Biochemist: The site centres on a phenylalanine in a loop of the target, the molybdopterin synthase sulfur carrier subunit from Pirellulaceae. The starting design is a 66-residue minibinder.

Target: MTSTAPLRILLFAGVRDAAGCDVANVAVDHPVTAAKVIESVAAQIPAAAPLIGVSRLAVDGRYVGPDHVIRHADVELALIPPVSGG

Starting design: DEKEELKKIFYRLFEEKLKKEGSPATVYSINLDENEGKLYVLIVLREDGEEEFMILSVEEAFEMAQ

Co-folded model of the target and the binder:
């Protein structure tokens, strides 16, 4: 069920494993912040929500901060969990 | 294995790119992961204790490293 073109978010590493899927699709109104997108994915996939909440959003291959504004749905989005440092 | 060879290749390519650009950043890590059957390169660069994360398809990573 869709009312607008959803954002397609690729899930990687532990987020993919916890969610049990490669991609999350969320319906949001544009413009939208990265923080809101992350929140929406967490709400949609409760099993992975704790990890999603500490993950970073990448927009067209580059990580962005929570206040980054996404203006269009035709961007590539990815959620990458924090990696353990060396 | 092929993923380990690609990690070595990208590590070398990005280090050379950073040197060519005169960047103080270094390659902290290179990892590979799959999504929907497509291979992606997860790159972490480090500068002055700060890390910058990138995720690119293998093709995009080669293009960026030129």
């Amino acid at each position: 069920m869709t009312s607008t073109a959803p954002l397609r978010i690729l899930l990687f590493a532990g987020v993919r494993d916890a969610a049990g899927c490669d991609v999350a699709n969320v319906a949001v109104d544009h413009p939208v912040t990265a923080a809101k997108v992350i929140e929406s994915v967490a709400a949609q996939i409760p099993a992975a929500a704790p990890l999603i909440g500490v993950s970073r959003l990448a927009v067209d291959g580059r990580y962005v901060g929570p206040d980054h504004v996404i203006r269009h749905a035709d961007v590539e989005l990815a959620l990458i969990p924090p990696v353990s440092g060396g | 294995d092929e993923k380990e060879e690609l990690k070595k290749i990208f590590y070398r390519l990005f280090e050379e790119k950073l040197k060519k650009e005169g960047s103080p950043a270094t390659v902290y890590s290179i990892n590979l992961d799959e999504n929907e059957g497509k291979l992606y390169v997860l790159i972490v660069l480090r500068e002055d204790g700060e890390e910058e994360f990138m995720i690119l398809s293998v093709e995009e990573a080669f293009e960026m490293a030129q």

How do they meet?

Structural biologist: The binder's three strands cover that phenylalanine, F12, and the target's nearby L10 and I80, with acidic binder residues facing the target's R8, R16 and R62. All structures and binding effects here are computed and would need testing by experiment.

Biochemist: What do the binder substitutions Y40E and L56V do?

Structural biologist: Predicted binding is reduced. Y40, on the second strand, lies against the target's L10 and F12, while L56 only grazes G61. No reliable pose emerges for the variant; a charge may suit that nonpolar patch poorly.

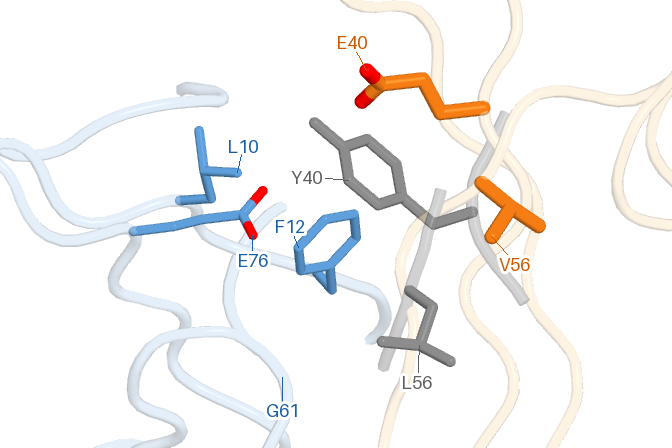
Y40E and L56V near the target's L10, F12 and G61, with old side chains gray, new ones orange and target residues blue. Each close-up shows one of several predicted models, with close polar atoms joined by dashes; the text follows the consensus of the predictions, so the two can differ.

Biochemist: And V44F with F53V, on the second and third strands?

Structural biologist: Predicted binding is greatly improved, making this the best design so far. V44 has no stable contact, but F44 reaches the target's I80 and V83. V53 keeps Y63, trading V83 for R62. The binder's L42 gains F12, while E52 loses its salt bridge to R62. Relocating the aromatic ring may fill the hydrophobic surface better, though neither substitution is tested alone.

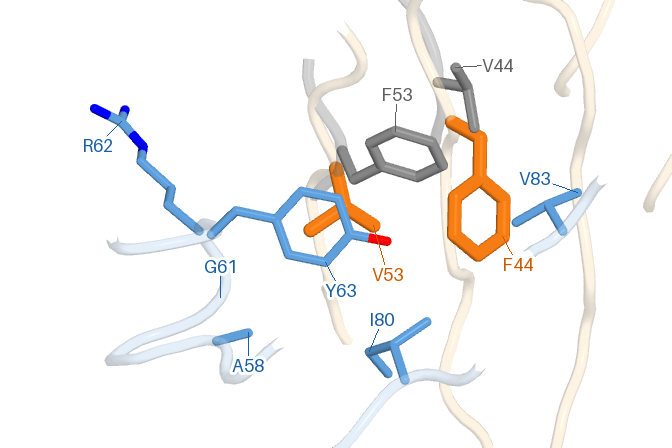
V44F and F53V beside the target's R62, Y63, I80 and V83.

Biochemist: Building on that, N35H with E36D?

Structural biologist: The pair is predicted to be deleterious. H35 preserves the contacts of N35 at the first strand's end. In the following loop, E36 pairs with the target's R8 and touches D22 and V23, whereas the shorter D36 hardly reaches R8 or D22. The binder's E34 also loses its backbone hydrogen bond to R16.

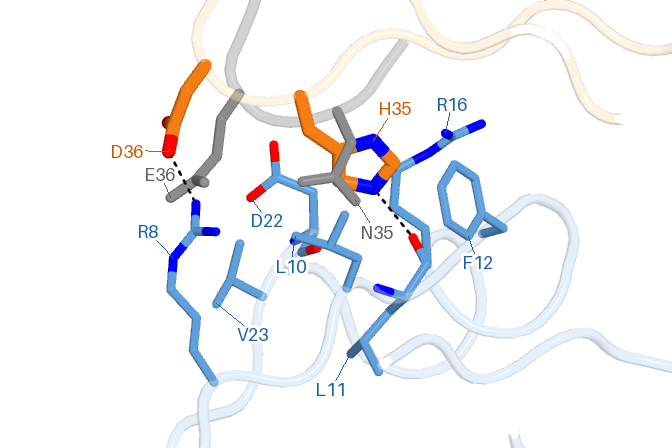
N35H and E36D near the target's R8, L10, F12 and D22.

Biochemist: What about D33S with E52R?

Structural biologist: Predicted binding is reduced. On the first strand, S33 keeps the target's F12 and A13 but lacks the salt bridge from D33 to R16. R52 brings positive charge near the target's R62, and the binder's I55 loses its backbone hydrogen bond to G61. Both charge changes plausibly hurt.

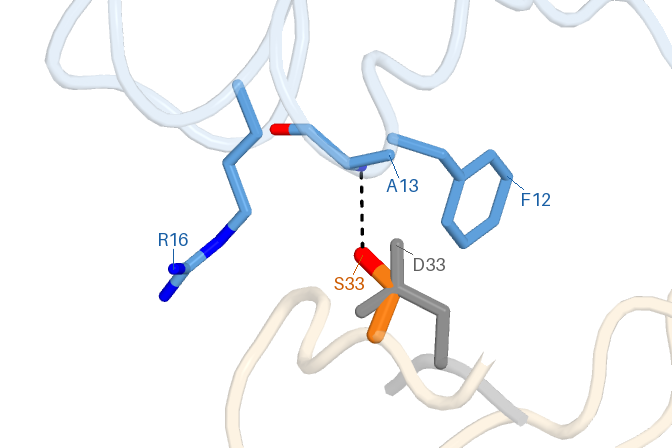
D33S beside the target's F12, A13 and R16.

Biochemist: L42E and E51Y?

Structural biologist: They are predicted to be strongly deleterious, with no dependable pose. L42 rests on the target's F12, and the backbone of E51 hydrogen-bonds to R56. Burying a carboxylate against F12 could be costly.

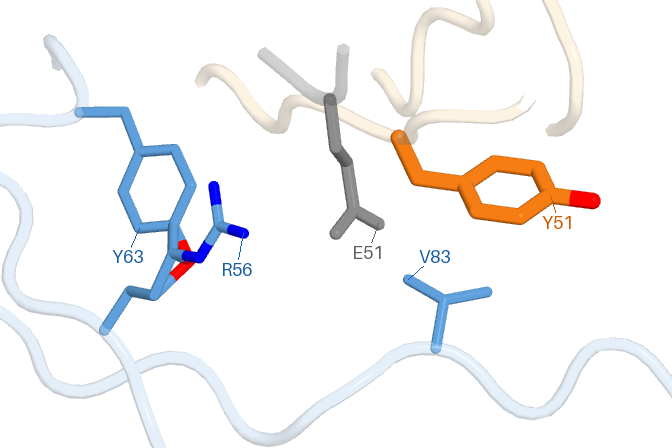
E51Y near the target's R56, Y63 and V83.

Biochemist: How does E36R with Y40D fare?

Structural biologist: Predicted binding is sharply reduced, and the pose is uncertain. Arginine replaces the acidic partner of the target's R8, while aspartate replaces the ring covering L10 and F12. Either mismatch could be responsible.

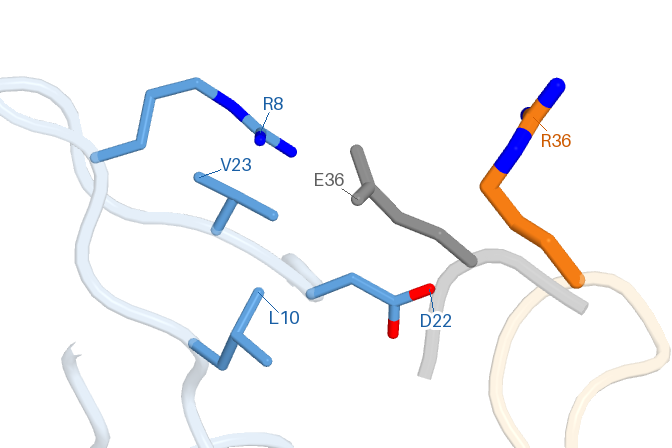
E36R, overlaid on the earlier design's pose, near the target's R8, D22 and V23.

Biochemist: Take E36D with E52G.

Structural biologist: This variant is predicted to be deleterious. Here D36 retains the salt bridge to the target's R8 and the backbone bond to D22, but stops packing against D22 and V23. G52, like E52, only brushes Y63. Shorter reach at 36 or a floppier third strand might explain it.

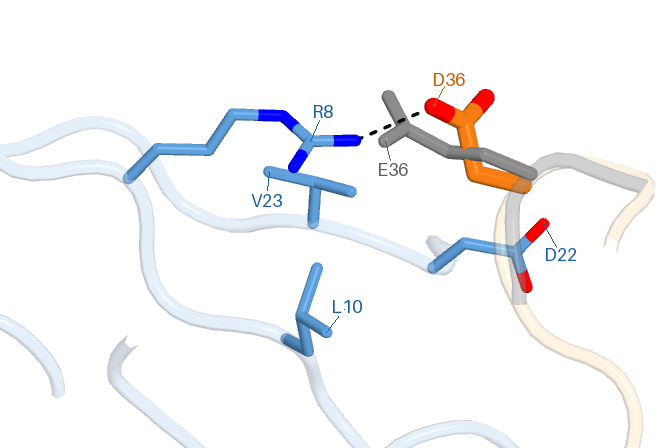
E36D beside the target's R8, D22 and V23.

Biochemist: And N35G alone?

Structural biologist: Predicted binding is reduced. N35 sits against the target's L10, F12 and D22 and hydrogen-bonds to the backbone of L11 and D22. Glycine forms no such bonds and scarcely touches the patch. Despite small packing gains elsewhere, the position appears to need a side chain.

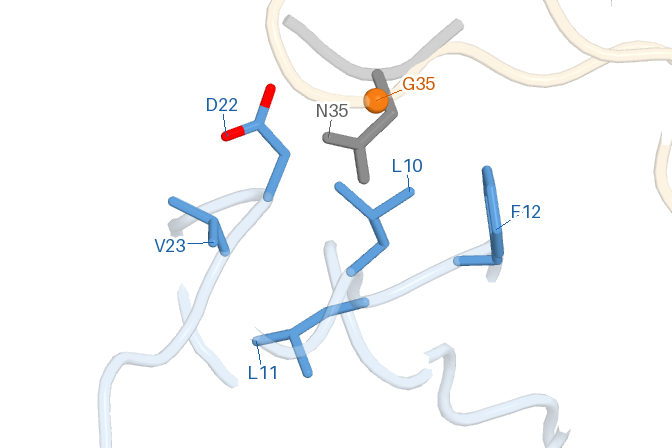
N35G near the target's L10, L11, F12 and D22.

Biochemist: Y40F with R46L, both on the second strand?

Structural biologist: Predicted binding is greatly reduced, without a trustworthy pose. Phenylalanine keeps the ring that meets the target's L10 and F12, and R46 has no lasting target contact, so the contacts don't explain this.

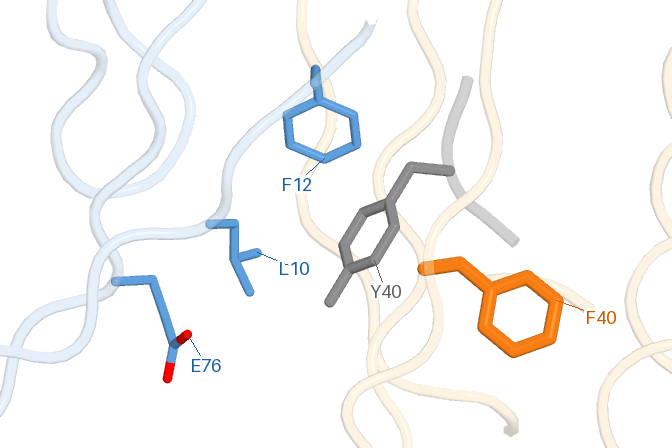
Y40F near the target's L10, F12 and E76.

Biochemist: What happens with Y28P and F44L?

Structural biologist: The combination is predicted to be deleterious. P28 loses the contact of Y28 with the target's V83, and L44 gives up I80 and V83, merely skimming Y63. Leucine may be too small there, and proline may disturb the first strand.

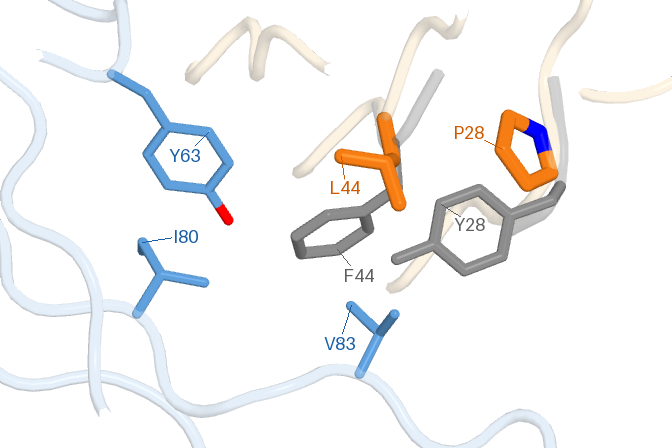
Y28P and F44L near the target's Y63, I80 and V83.

Biochemist: Y40Q with R46L?

Structural biologist: Predicted binding is reduced. Q40 holds the target's F12 but loses L10, and L46 stays off the interface. The backbone bond from I55 to G61 also goes. With R46L present, glutamine fares less badly than phenylalanine, so hydrophobicity alone doesn't seem to govern position 40.

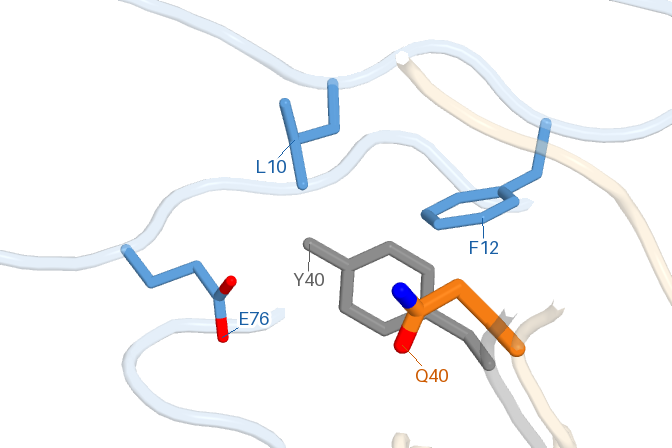
Y40Q near the target's L10, F12 and E76.

Biochemist: D33Y and E51R?

Structural biologist: These are predicted to be highly deleterious, and the binder has no convincing placement. Tyrosine cannot replace the salt bridge from D33 to the target's R16, and R51 would put positive charge near R56.

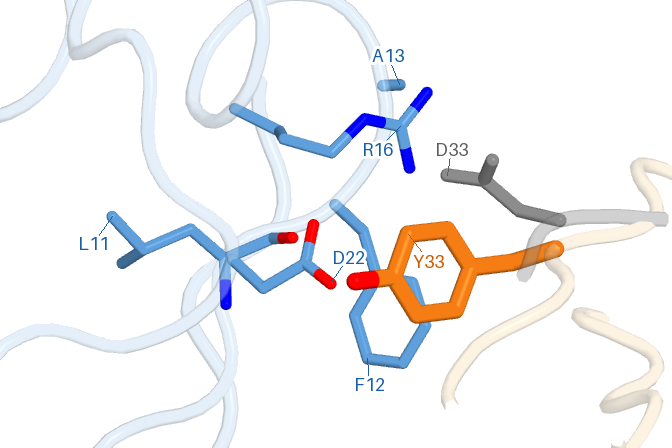
D33Y, overlaid on the earlier design's pose, near the target's F12, A13 and R16.

Biochemist: Suppose D33S is paired with E36K.

Structural biologist: Predicted binding is markedly reduced. S33 keeps the target's F12 but loses both A13 and R16. K36 still touches D22 and V23, yet faces R8 with like charge. Losing both salt bridges is the likely cost.

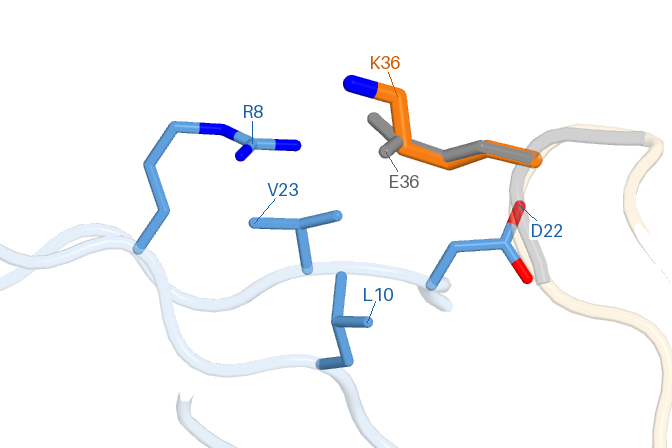
E36K beside the target's R8, D22 and V23.

Biochemist: S29R with E51S?

Structural biologist: They are predicted to be strongly deleterious, leaving the pose unresolved. S29 only grazes the target's V83, and E51 bonds to R56 through its backbone, which serine retains. The contacts offer little explanation, though the added positive charge may suit this arginine-rich site poorly.

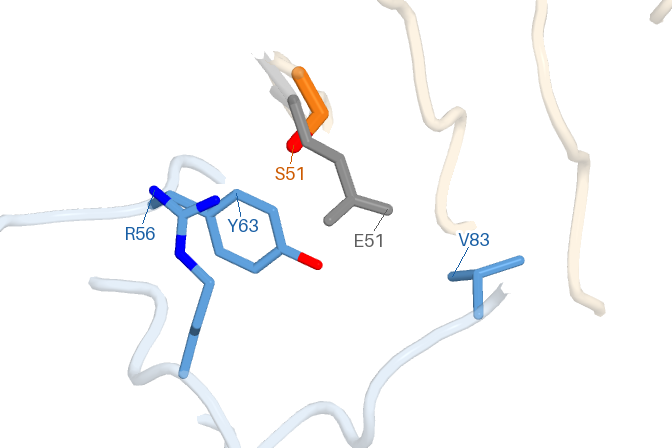
E51S, overlaid on the earlier design's pose, near the target's R56, Y63 and V83.

Biochemist: How about E36S with I55M?

Structural biologist: Predicted binding is severely reduced, with no credible pose. Serine cannot form a salt bridge with the target's R8, and flexible methionine may fit less well where I55, on the third strand, meets G61 and I80. Their effects can't be separated.

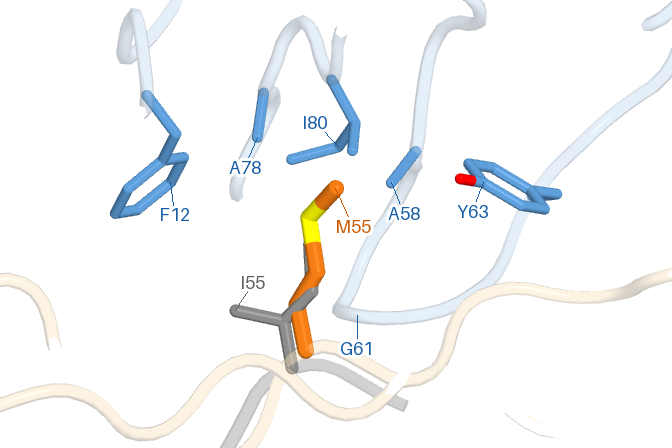
I55M, overlaid on the earlier design's pose, near the target's F12, G61 and I80.

Biochemist: And D1S with N35V?

Structural biologist: The pair is predicted to be beneficial and becomes the best design so far. Residue 1 stays clear of the target either way. V35 gives up the hydrogen bonds of N35 but still sits against the target's L10, F12 and D22. A compact, nonpolar, strand-favoring side chain probably suits this spot, although D1S could contribute.

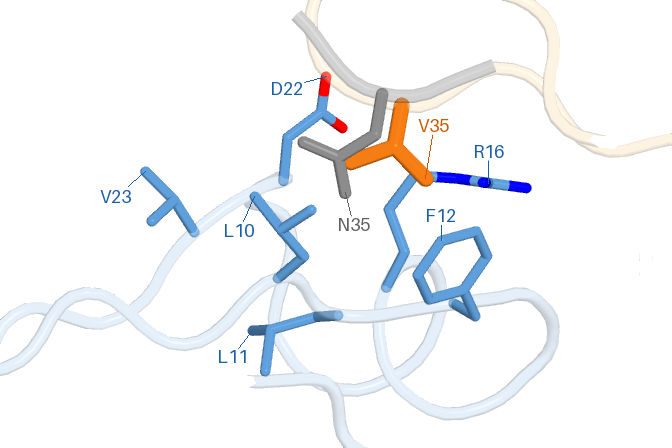
N35V beside the target's L10, F12 and D22.

Biochemist: On that background, I55L?

Structural biologist: Predicted binding is improved, so this is now the best design so far. L55 retains the target's F12 and G61, including the backbone bond, and releases I80, which the binder's V53 takes up. Leucine's different branching may let the strand settle better.

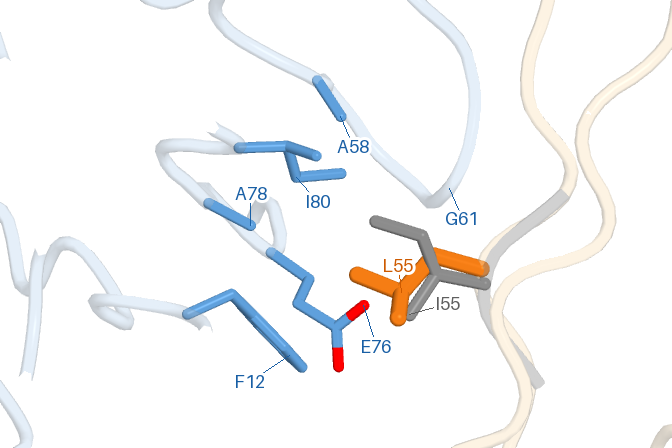
I55L near the target's F12, G61 and I80.

Biochemist: What of I9L with Y28D?

Structural biologist: They are predicted to be neutral and are not carried forward. Position 9, in the first helix, is off the interface before and after. Y28 by now only brushes the target's V83, so D28 apparently has little to lose.

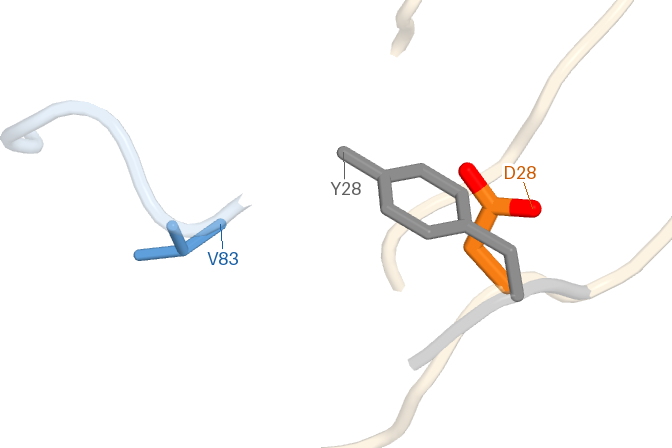
Y28D near the target's V83.

Biochemist: Which design is best overall?

Structural biologist: The one carrying D1S, N35V, V44F, F53V and I55L. Its predicted binding is greatly improved over the start, and its interface is modelled with confidence.

Final design: SEKEELKKIFYRLFEEKLKKEGSPATVYSINLDEVEGKLYVLIFLREDGEEEVMLLSVEEAFEMAQ

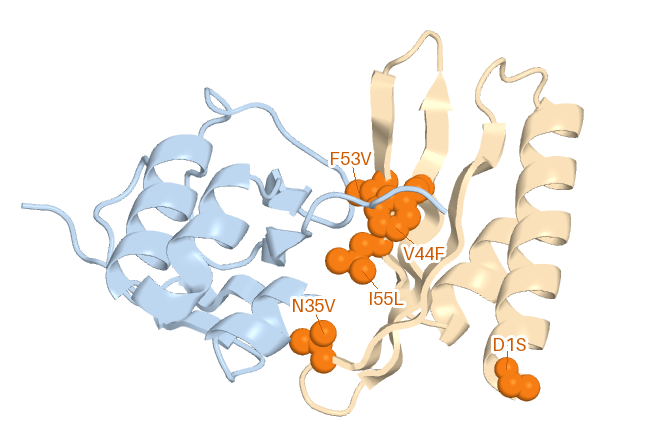
The final complex, with the target pale blue, the binder pale orange and side chains that differ from the start as orange spheres.

Biochemist: What does this target want from a binder?

Structural biologist: The predictions favor a hydrophobic sheet face bordered by acids. The binder's V35, Y40, L42 and L55 surround the target's F12, aromatic F44 covers I80 and V83, and the smaller V53 meets R62, Y63 and I80. At the edge, D33 pairs with the target's R16 and the longer E36 with R8, while backbone hydrogen bonds link L55 to G61 and E51 to R56.

They disfavor positive charge facing the target's arginines, acids at binder positions 40 and 42, glycine at 35 and shorter side chains at 36 or 44. Every variant replacing Y40 or E51 also has reduced predicted binding. Most substitutions come in pairs, however, so only the preferences against glycine at 35 and for leucine at 55 rest on single changes.